The target is a DUF1579 domain-containing protein from Sphingopyxis, possibly a single domain of it.

Target sequence: MGGGGLIAPATPAESPSLAAWHGSWSGAGEAFGKPATATLEIAPGEGGATSLAYRLSIDGTPPVHYSAEADYGLDTKGRVSGKWTDSYGRTRPVSGGIEGPVWWTHWGSADVEIGRSTYALDTDGTLTVSDSVLQADGGWRVFAVLHYRRNKG

Starting nanobody, numbered sequentially along the chain: QVQLVESGGGSVQAGGSLRLSCAASGRTFIIGAMAWFRQAPGKERENVAVISRFSGRTYYAESVKGRFTISRDNAKNTVYLQMNSLKPEDTAVYYCAAPVGISFGSRRPSDYNYWGQGTQVTVSS

Predicted complex (target, then binder):
Amino acid sequence: MGGGGLIAPATPAESPSLAAWHGSWSGAGEAFGKPATATLEIAPGEGGATSLAYRLSIDGTPPVHYSAEADYGLDTKGRVSGKWTDSYGRTRPVSGGIEGPVWWTHWGSADVEIGRSTYALDTDGTLTVSDSVLQADGGWRVFAVLHYRRNKG
Amino acid sequence: QVQLVESGGGSVQAGGSLRLSCAASGRTFIIGAMAWFRQAPGKERENVAVISRFSGRTYYAESVKGRFTISRDNAKNTVYLQMNSLKPEDTAVYYCAAPVGISFGSRRPSDYNYWGQGTQVTVSS
């Protein structure tokens, strides 16, 4: 009877991907202290790129509408880079990453206020998107949280 | 929409002080920042100061740091620019600005959609 060393099987390598977020999503929650609804269309593009279309409606009289489009590249280490262009003509470079069920993005610079978004998948396939800005004391202030479900069609 | 009205401009001798006010009206609950810009004759419009509603951060042009202070009175939807130790090179038309919709603090003029009419500040030697 011999004792041997313990050799665990190698875990297969996985390339990071935004595929888990692909879909047509409808959501509701709050933005800037007001009830809000939104849609997200997240789709594959060429070469592993991901496109995103965002439509937001914030309750009011009249309602406030905002939309944006983004394209994201993704490297083999899960680093995200892209460009966010909104319905007011403002364009921002964004960067971010993927860690498990959470995809995050950051924006901002010396000339533009720093913020972030997180796209968190729940185990039931729902999606929570949180948007925050960096405060002067180094903390983050959430200004929008929306909860999405995939559209069945 | 948002309407912006500046006040408090005028003439002052070098070393003096002025306080500018900018009152915002209309649909102000989404305005995430407000800014002061200035334009001297023959020069490009430049950022003077920014205050973010959501983060509380302030930003200043290097030429005014330590002399100018931007502040906000949320109850009055009013932004102020306290200008101390004024110099002749501070002579300009001062403009209040705000972005449309969901936006954040920025020192870039192209990120602002609403602009006041401007208020003249003249600093004599």

All structures and binding effects here are computed estimates, and only experiments could confirm them.

The first variant, p.Tyr59Arg, is predicted to destabilize the complex. In the binder's CDR2, Tyr59 only grazes target Ala110 and Glu113, whereas arginine hydrogen-bonds to the backbone of target Ala110 and Asp111. These added contacts do not explain the loss, and the starting sequence remains the working design.

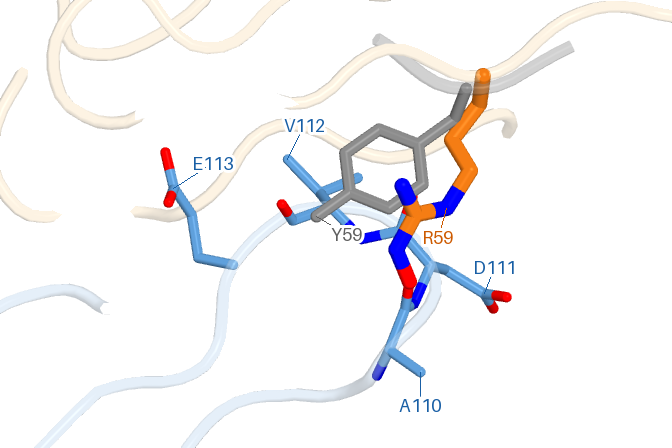
p.Tyr59Arg near target Ala110, Asp111 and Glu113, with the old side chain gray, the new one orange and target residues blue. Only one of the repeated predictions is pictured each time, with dashes for its possible hydrogen bonds; the discussion ignores those that don't recur across predictions.

The pair p.Phe54Ile/p.Ser103Lys is predicted to stabilize the complex. In CDR2, isoleucine keeps the contact with target Phe32 and adds target Val133, though a backbone hydrogen bond to target Arg141 goes. In CDR3, lysine trades serine's hydrogen bond to target Arg90 for contact with target Tyr88, which binder Ile102 now also engages. Better nonpolar packing may be responsible, but neither change can be credited alone. Both enter the working design.

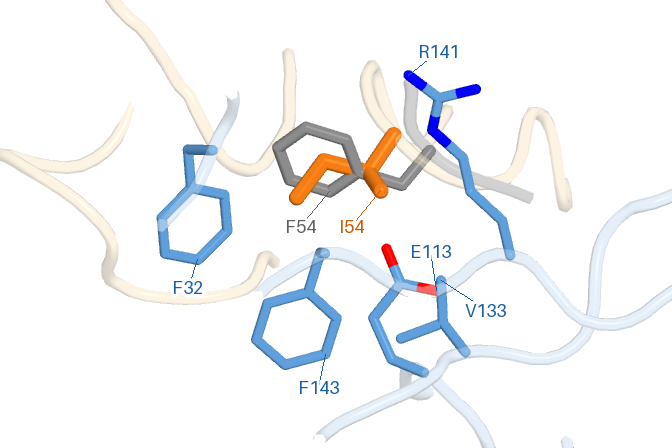
p.Phe54Ile among target Phe32, Val133 and Arg141.

With p.Gly32Leu, the complex is predicted to become more stable. This CDR1 glycine hardly reaches target Glu113, while leucine lies against the ring of target Phe32, plausibly covering exposed hydrophobic surface. Binder Val50 and Arg57 also gain contacts with target Val112. The change is carried forward.

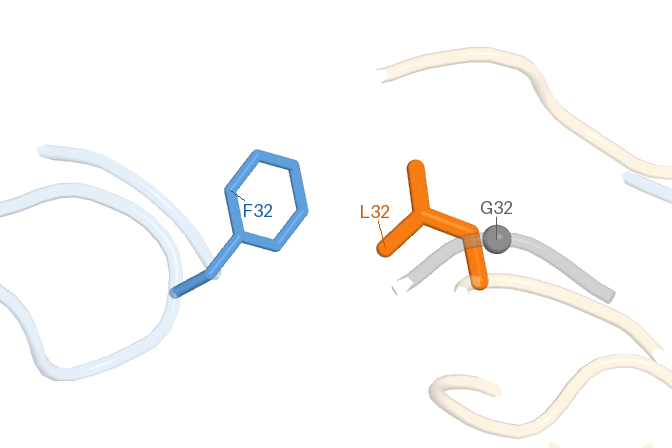
p.Gly32Leu beside target Phe32.

Strong destabilization is predicted for p.Phe104Gly. The binder's CDR3 phenylalanine rests against target Trp107, Glu113 and Phe143. Glycine offers only a backbone hydrogen bond to target Arg92, and the nanobody repositions, losing several CDR2 contacts. Removing the ring probably leaves an aromatic patch unfilled, and Phe104 stays.

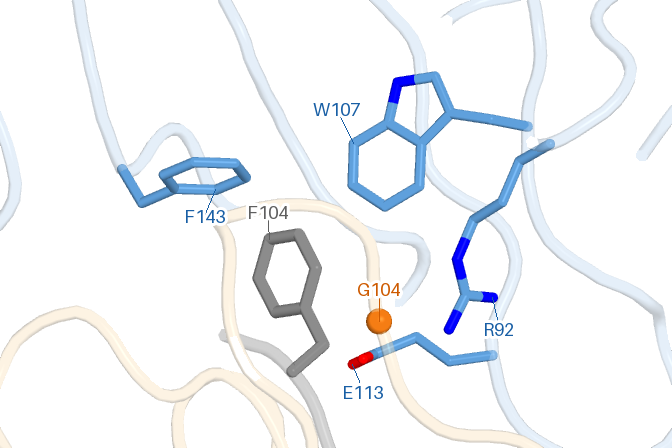
p.Phe104Gly with target Arg92, Trp107, Glu113 and Phe143.

Next, p.Arg108Asp/p.Asn113Asp is predicted to stabilize the complex. Binder Arg108, in CDR3, sits close to the like-charged target Arg90, and neither new aspartate makes a lasting contact. Relief of repulsion and a more negative loop facing the target's arginines are plausible reasons, although the changes are not tested separately. The working design takes both.

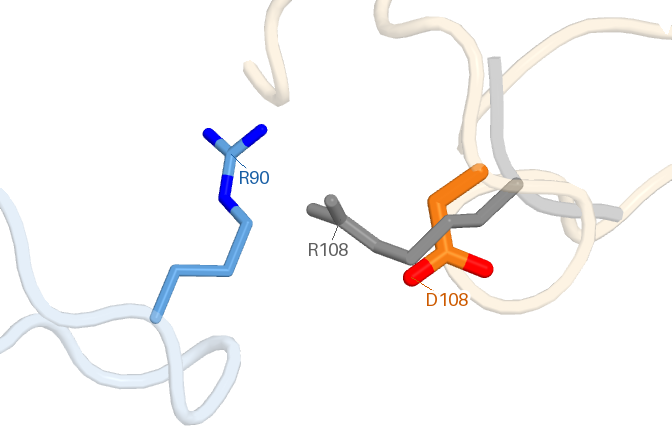
p.Arg108Asp near target Arg90.

The variant p.Leu32Ala/p.Lys103Ala is predicted to destabilize the complex. Binder Ala32 no longer reaches target Phe32, and binder Ala103 keeps target Tyr88 but loses target Arg90, which lysine touches in the working design. Either shortening could cost useful packing, so both longer side chains are retained.

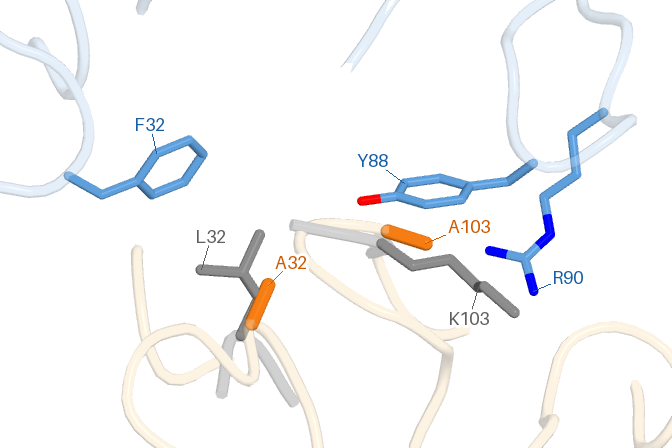
p.Leu32Ala/p.Lys103Ala with target Phe32, Tyr88 and Arg90.

For p.Pro99Ile, the prediction is a much less stable complex. Binder Pro99 has no persistent target contact, and isoleucine merely brushes target Arg90. Yet the nanobody shifts, breaking the backbone bond between its Ser55 and target Ala136 and separating its Ile102 from target Ile58. Proline restricts the backbone, so it may hold CDR3 in a suitable shape. It is kept.

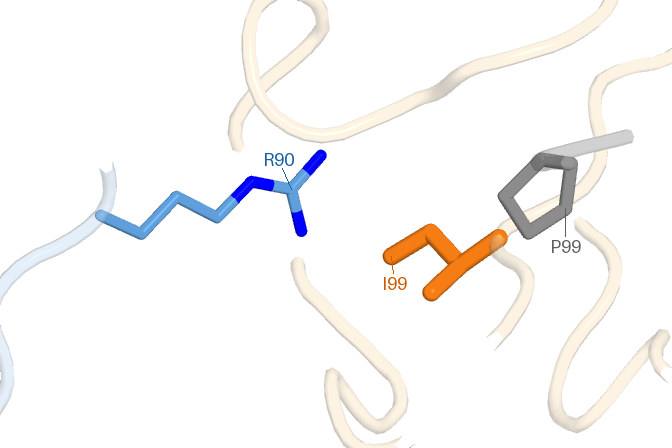
p.Pro99Ile near target Arg90.

Combined as p.Pro99Ile/p.Phe104Gly, two earlier changes are predicted to destabilize the complex. The binder's Ile99 and Gly104 touch the target only lightly, around its Arg92 and Trp107. In a shifted arrangement, binder Leu32 leaves target Phe32 for target Trp107 and Phe143, the ring's former partners. The contacts do not establish why the loss is milder than for either change alone. Neither is adopted.

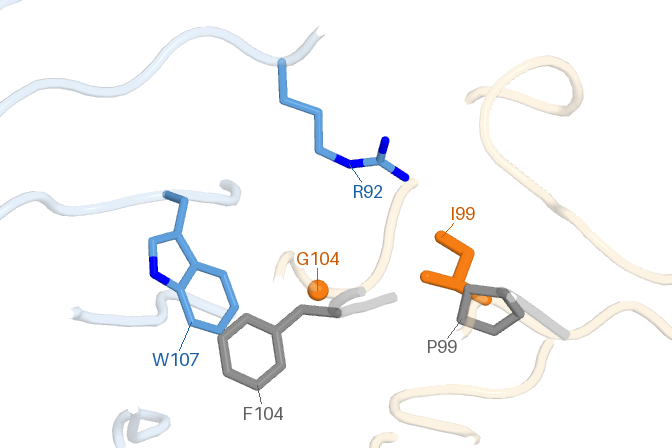
p.Pro99Ile/p.Phe104Gly near target Arg92 and Trp107, with the old binder laid onto the new pose.

Tried alone on the current working design, p.Phe104Gly is predicted to destabilize the complex severely. The contacts with target Trp107 and Phe143 disappear, as does the backbone hydrogen bond to target Arg90. Binder Ser55 also loses its bond to target Glu113, suggesting that this CDR3 side chain supports the wider interface. The change is dropped.

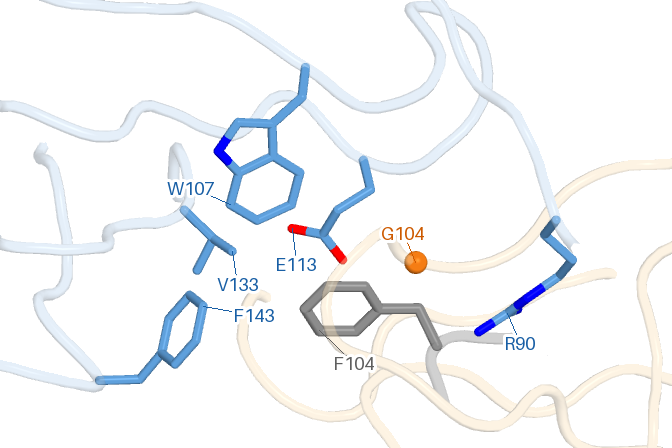
p.Phe104Gly among target Arg90, Trp107, Glu113 and Phe143.

A large loss of stability is predicted for p.Leu32Gly/p.Phe104Gly. Binder position 32 loses target Phe32, and position 104 retains only a faint contact with target Arg90. Binder Ile54 picks up target Phe32, apparently too little to replace two hydrophobic side chains. The working design stands.

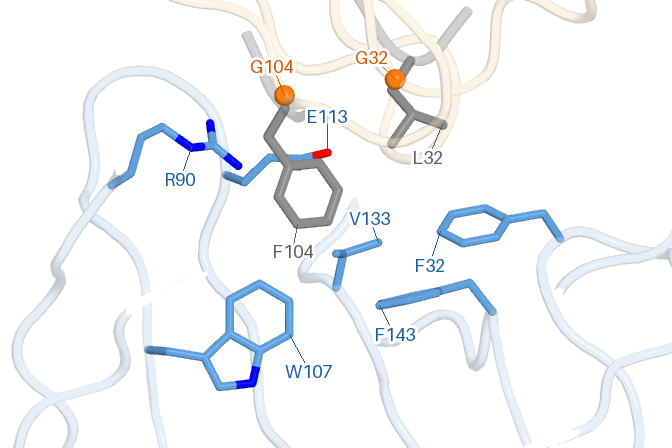
p.Leu32Gly/p.Phe104Gly with target Phe32, Arg90, Trp107 and Phe143.

The pair p.Ala33Leu/p.Pro99Ile is predicted to make the complex less stable. In CDR1, leucine reaches target Glu113, which alanine does not, while binder Ile99 just skims target Arg90. The nanobody moves, and its CDR2 loses contacts with target Val112, Val133 and Arg141. Losing the proline could account for this, leaving leucine's own effect uncertain. Both changes are set aside.

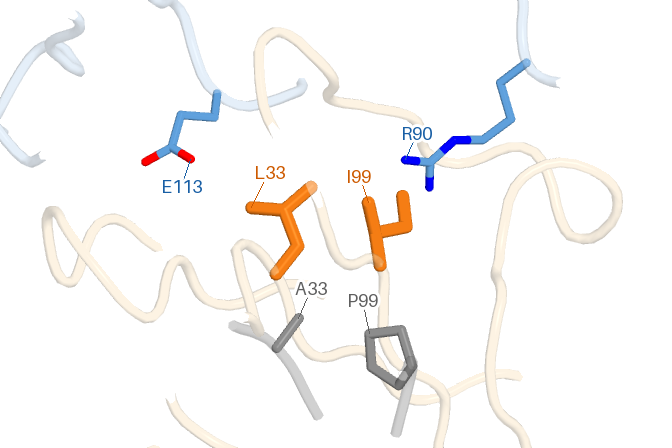
p.Ala33Leu/p.Pro99Ile with target Arg90 and Glu113.

In CDR2, p.Ser52Ala/p.Arg57His is predicted to destabilize the complex greatly. Alanine still touches target Glu113 but lacks the hydroxyl that bonds to it. Histidine gives up arginine's backbone bond to target Val112 and its contact with target Ile114, bonding instead to the backbone of target Leu134. A weaker hold on the loop around target Glu113 is a likely cause, though the blame cannot be divided. Both original residues stay.

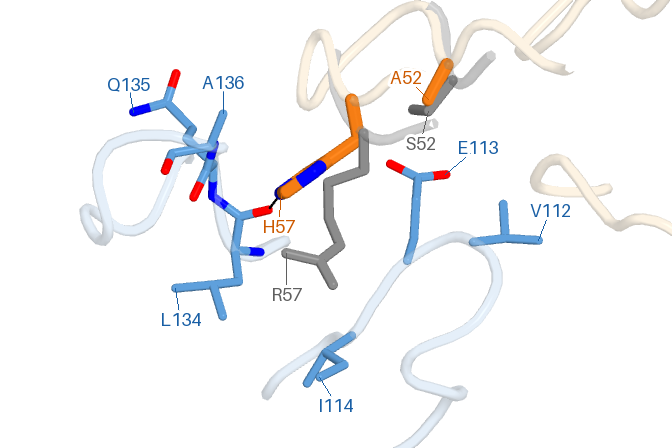
p.Ser52Ala/p.Arg57His with target Val112, Glu113, Ile114 and Leu134.

With p.Ala33Leu/p.Phe104Gly, the complex is predicted to be far less stable. Binder Leu33 meets target Val112 and Glu113, but Gly104 scarcely contacts target Arg92 and Trp107, and the nanobody settles differently, shedding CDR2 contacts. The added bulk in CDR1 does not appear to replace the missing CDR3 side chain, and the variant is discarded.

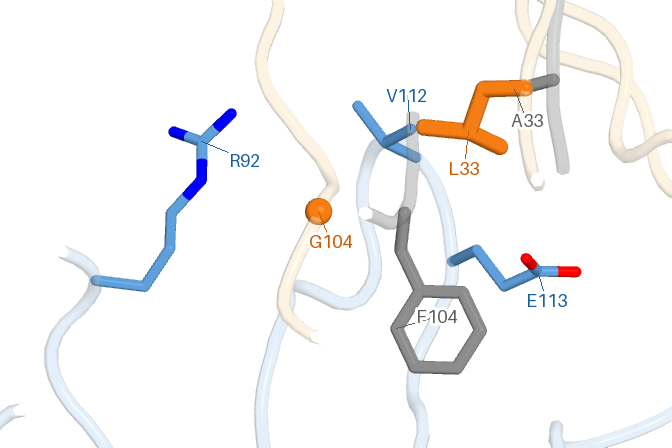
p.Ala33Leu/p.Phe104Gly near target Arg92, Val112 and Glu113, with the old binder laid onto the new pose.

The single change p.Ser55Arg is predicted to destabilize the complex sharply. Binder Ser55 hydrogen-bonds to target Glu113, touches target Val133 and pairs backbone to backbone with target Ala136. With arginine, no reliable binding arrangement emerges, so its contacts are unknown. The site may be too tight for a long side chain, even one opposite in charge to the glutamate. Serine remains.

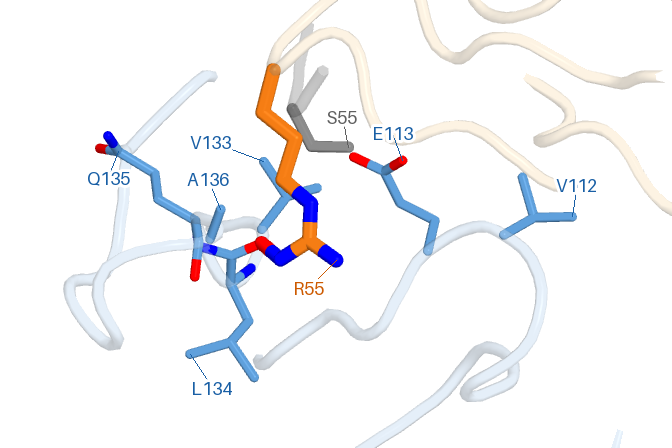
p.Ser55Arg with target Glu113, Val133 and Ala136.

The variant p.Pro99Ile/p.Tyr112Phe is predicted to destabilize the complex strongly. Binder position 112, in CDR3, has no consistent target contact with either ring, and Ile99 only grazes target Arg90. The nanobody shifts and its Ser55 loses target Val133 and Ala136, resembling the effect of replacing the proline alone. Neither change is kept.

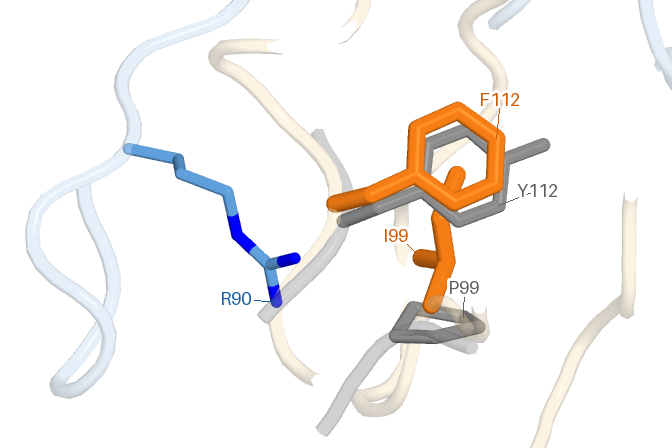
p.Pro99Ile/p.Tyr112Phe near target Arg90, with the old binder laid onto the new pose.

For p.Gly56Tyr/p.Phe104Leu, predicted stability is essentially unchanged. In CDR2, tyrosine hydrogen-bonds to target Arg141, where glycine barely reaches target Ala136. Binder Leu104 keeps the backbone bond to target Arg90 and the contact with target Glu113, but loses target Trp107 and Phe143. Leucine may be an adequate substitute, or tyrosine may offset its cost. The working design is left as it is.

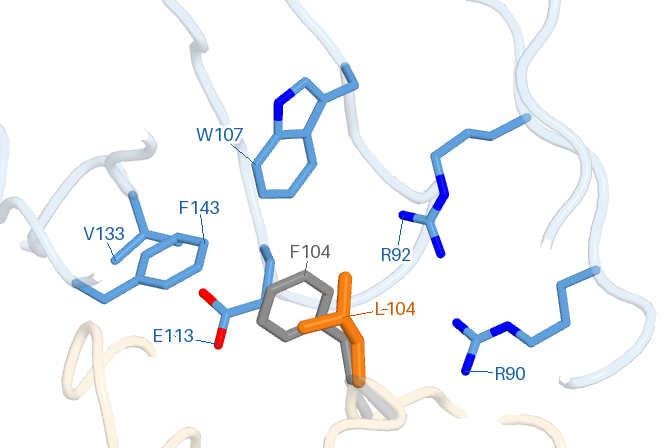
p.Phe104Leu among target Arg90, Trp107, Glu113 and Phe143.

The best design overall carries p.Gly32Leu/p.Phe54Ile/p.Ser103Lys/p.Arg108Asp/p.Asn113Asp. It is predicted to form a much more stable complex than the starting nanobody, with a confidently modelled interface.

Final sequence: QVQLVESGGGSVQAGGSLRLSCAASGRTFIILAMAWFRQAPGKERENVAVISRISGRTYYAESVKGRFTISRDNAKNTVYLQMNSLKPEDTAVYYCAAPVGIKFGSRDPSDYDYWGQGTQVTVSS

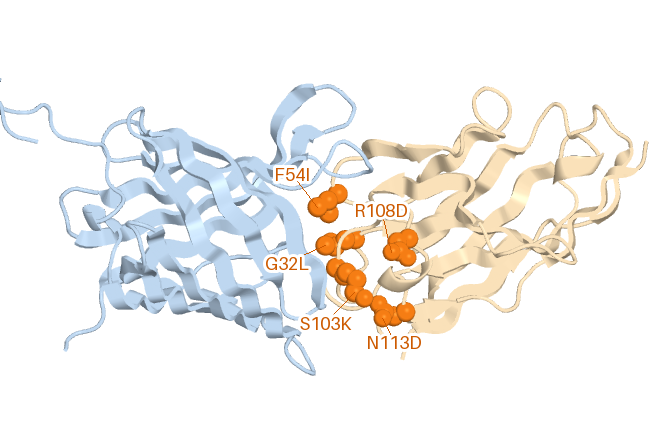
The whole final complex, with the target pale blue, the binder pale orange and side chains that differ from the start as orange spheres.

The predictions favor a binder that covers this target's hydrophobic surface. That means a bulky nonpolar side chain at binder position 104, where phenylalanine meets target Trp107 and Phe143, and leucine at 32 against target Phe32. In the best design, binder Ile54 contacts target Val133, Lys103 lies along target Tyr88 and Arg90, and the unvaried Ile102 spans target Phe32, Ile58, Val64 and Tyr66.

On the polar side, they favor small hydroxyl side chains at binder positions 52 and 55 for target Glu113, and arginine at 57 for the backbone of target Val112, although 52 and 57 are only tested together. Proline is preferred at binder position 99, and the aspartates at 108 and 113 are favored as a pair. The choices to avoid are glycine at binder position 104, isoleucine at 99, arginine at 55 or 59, and probably a positive charge at 108, close to the target's own arginines.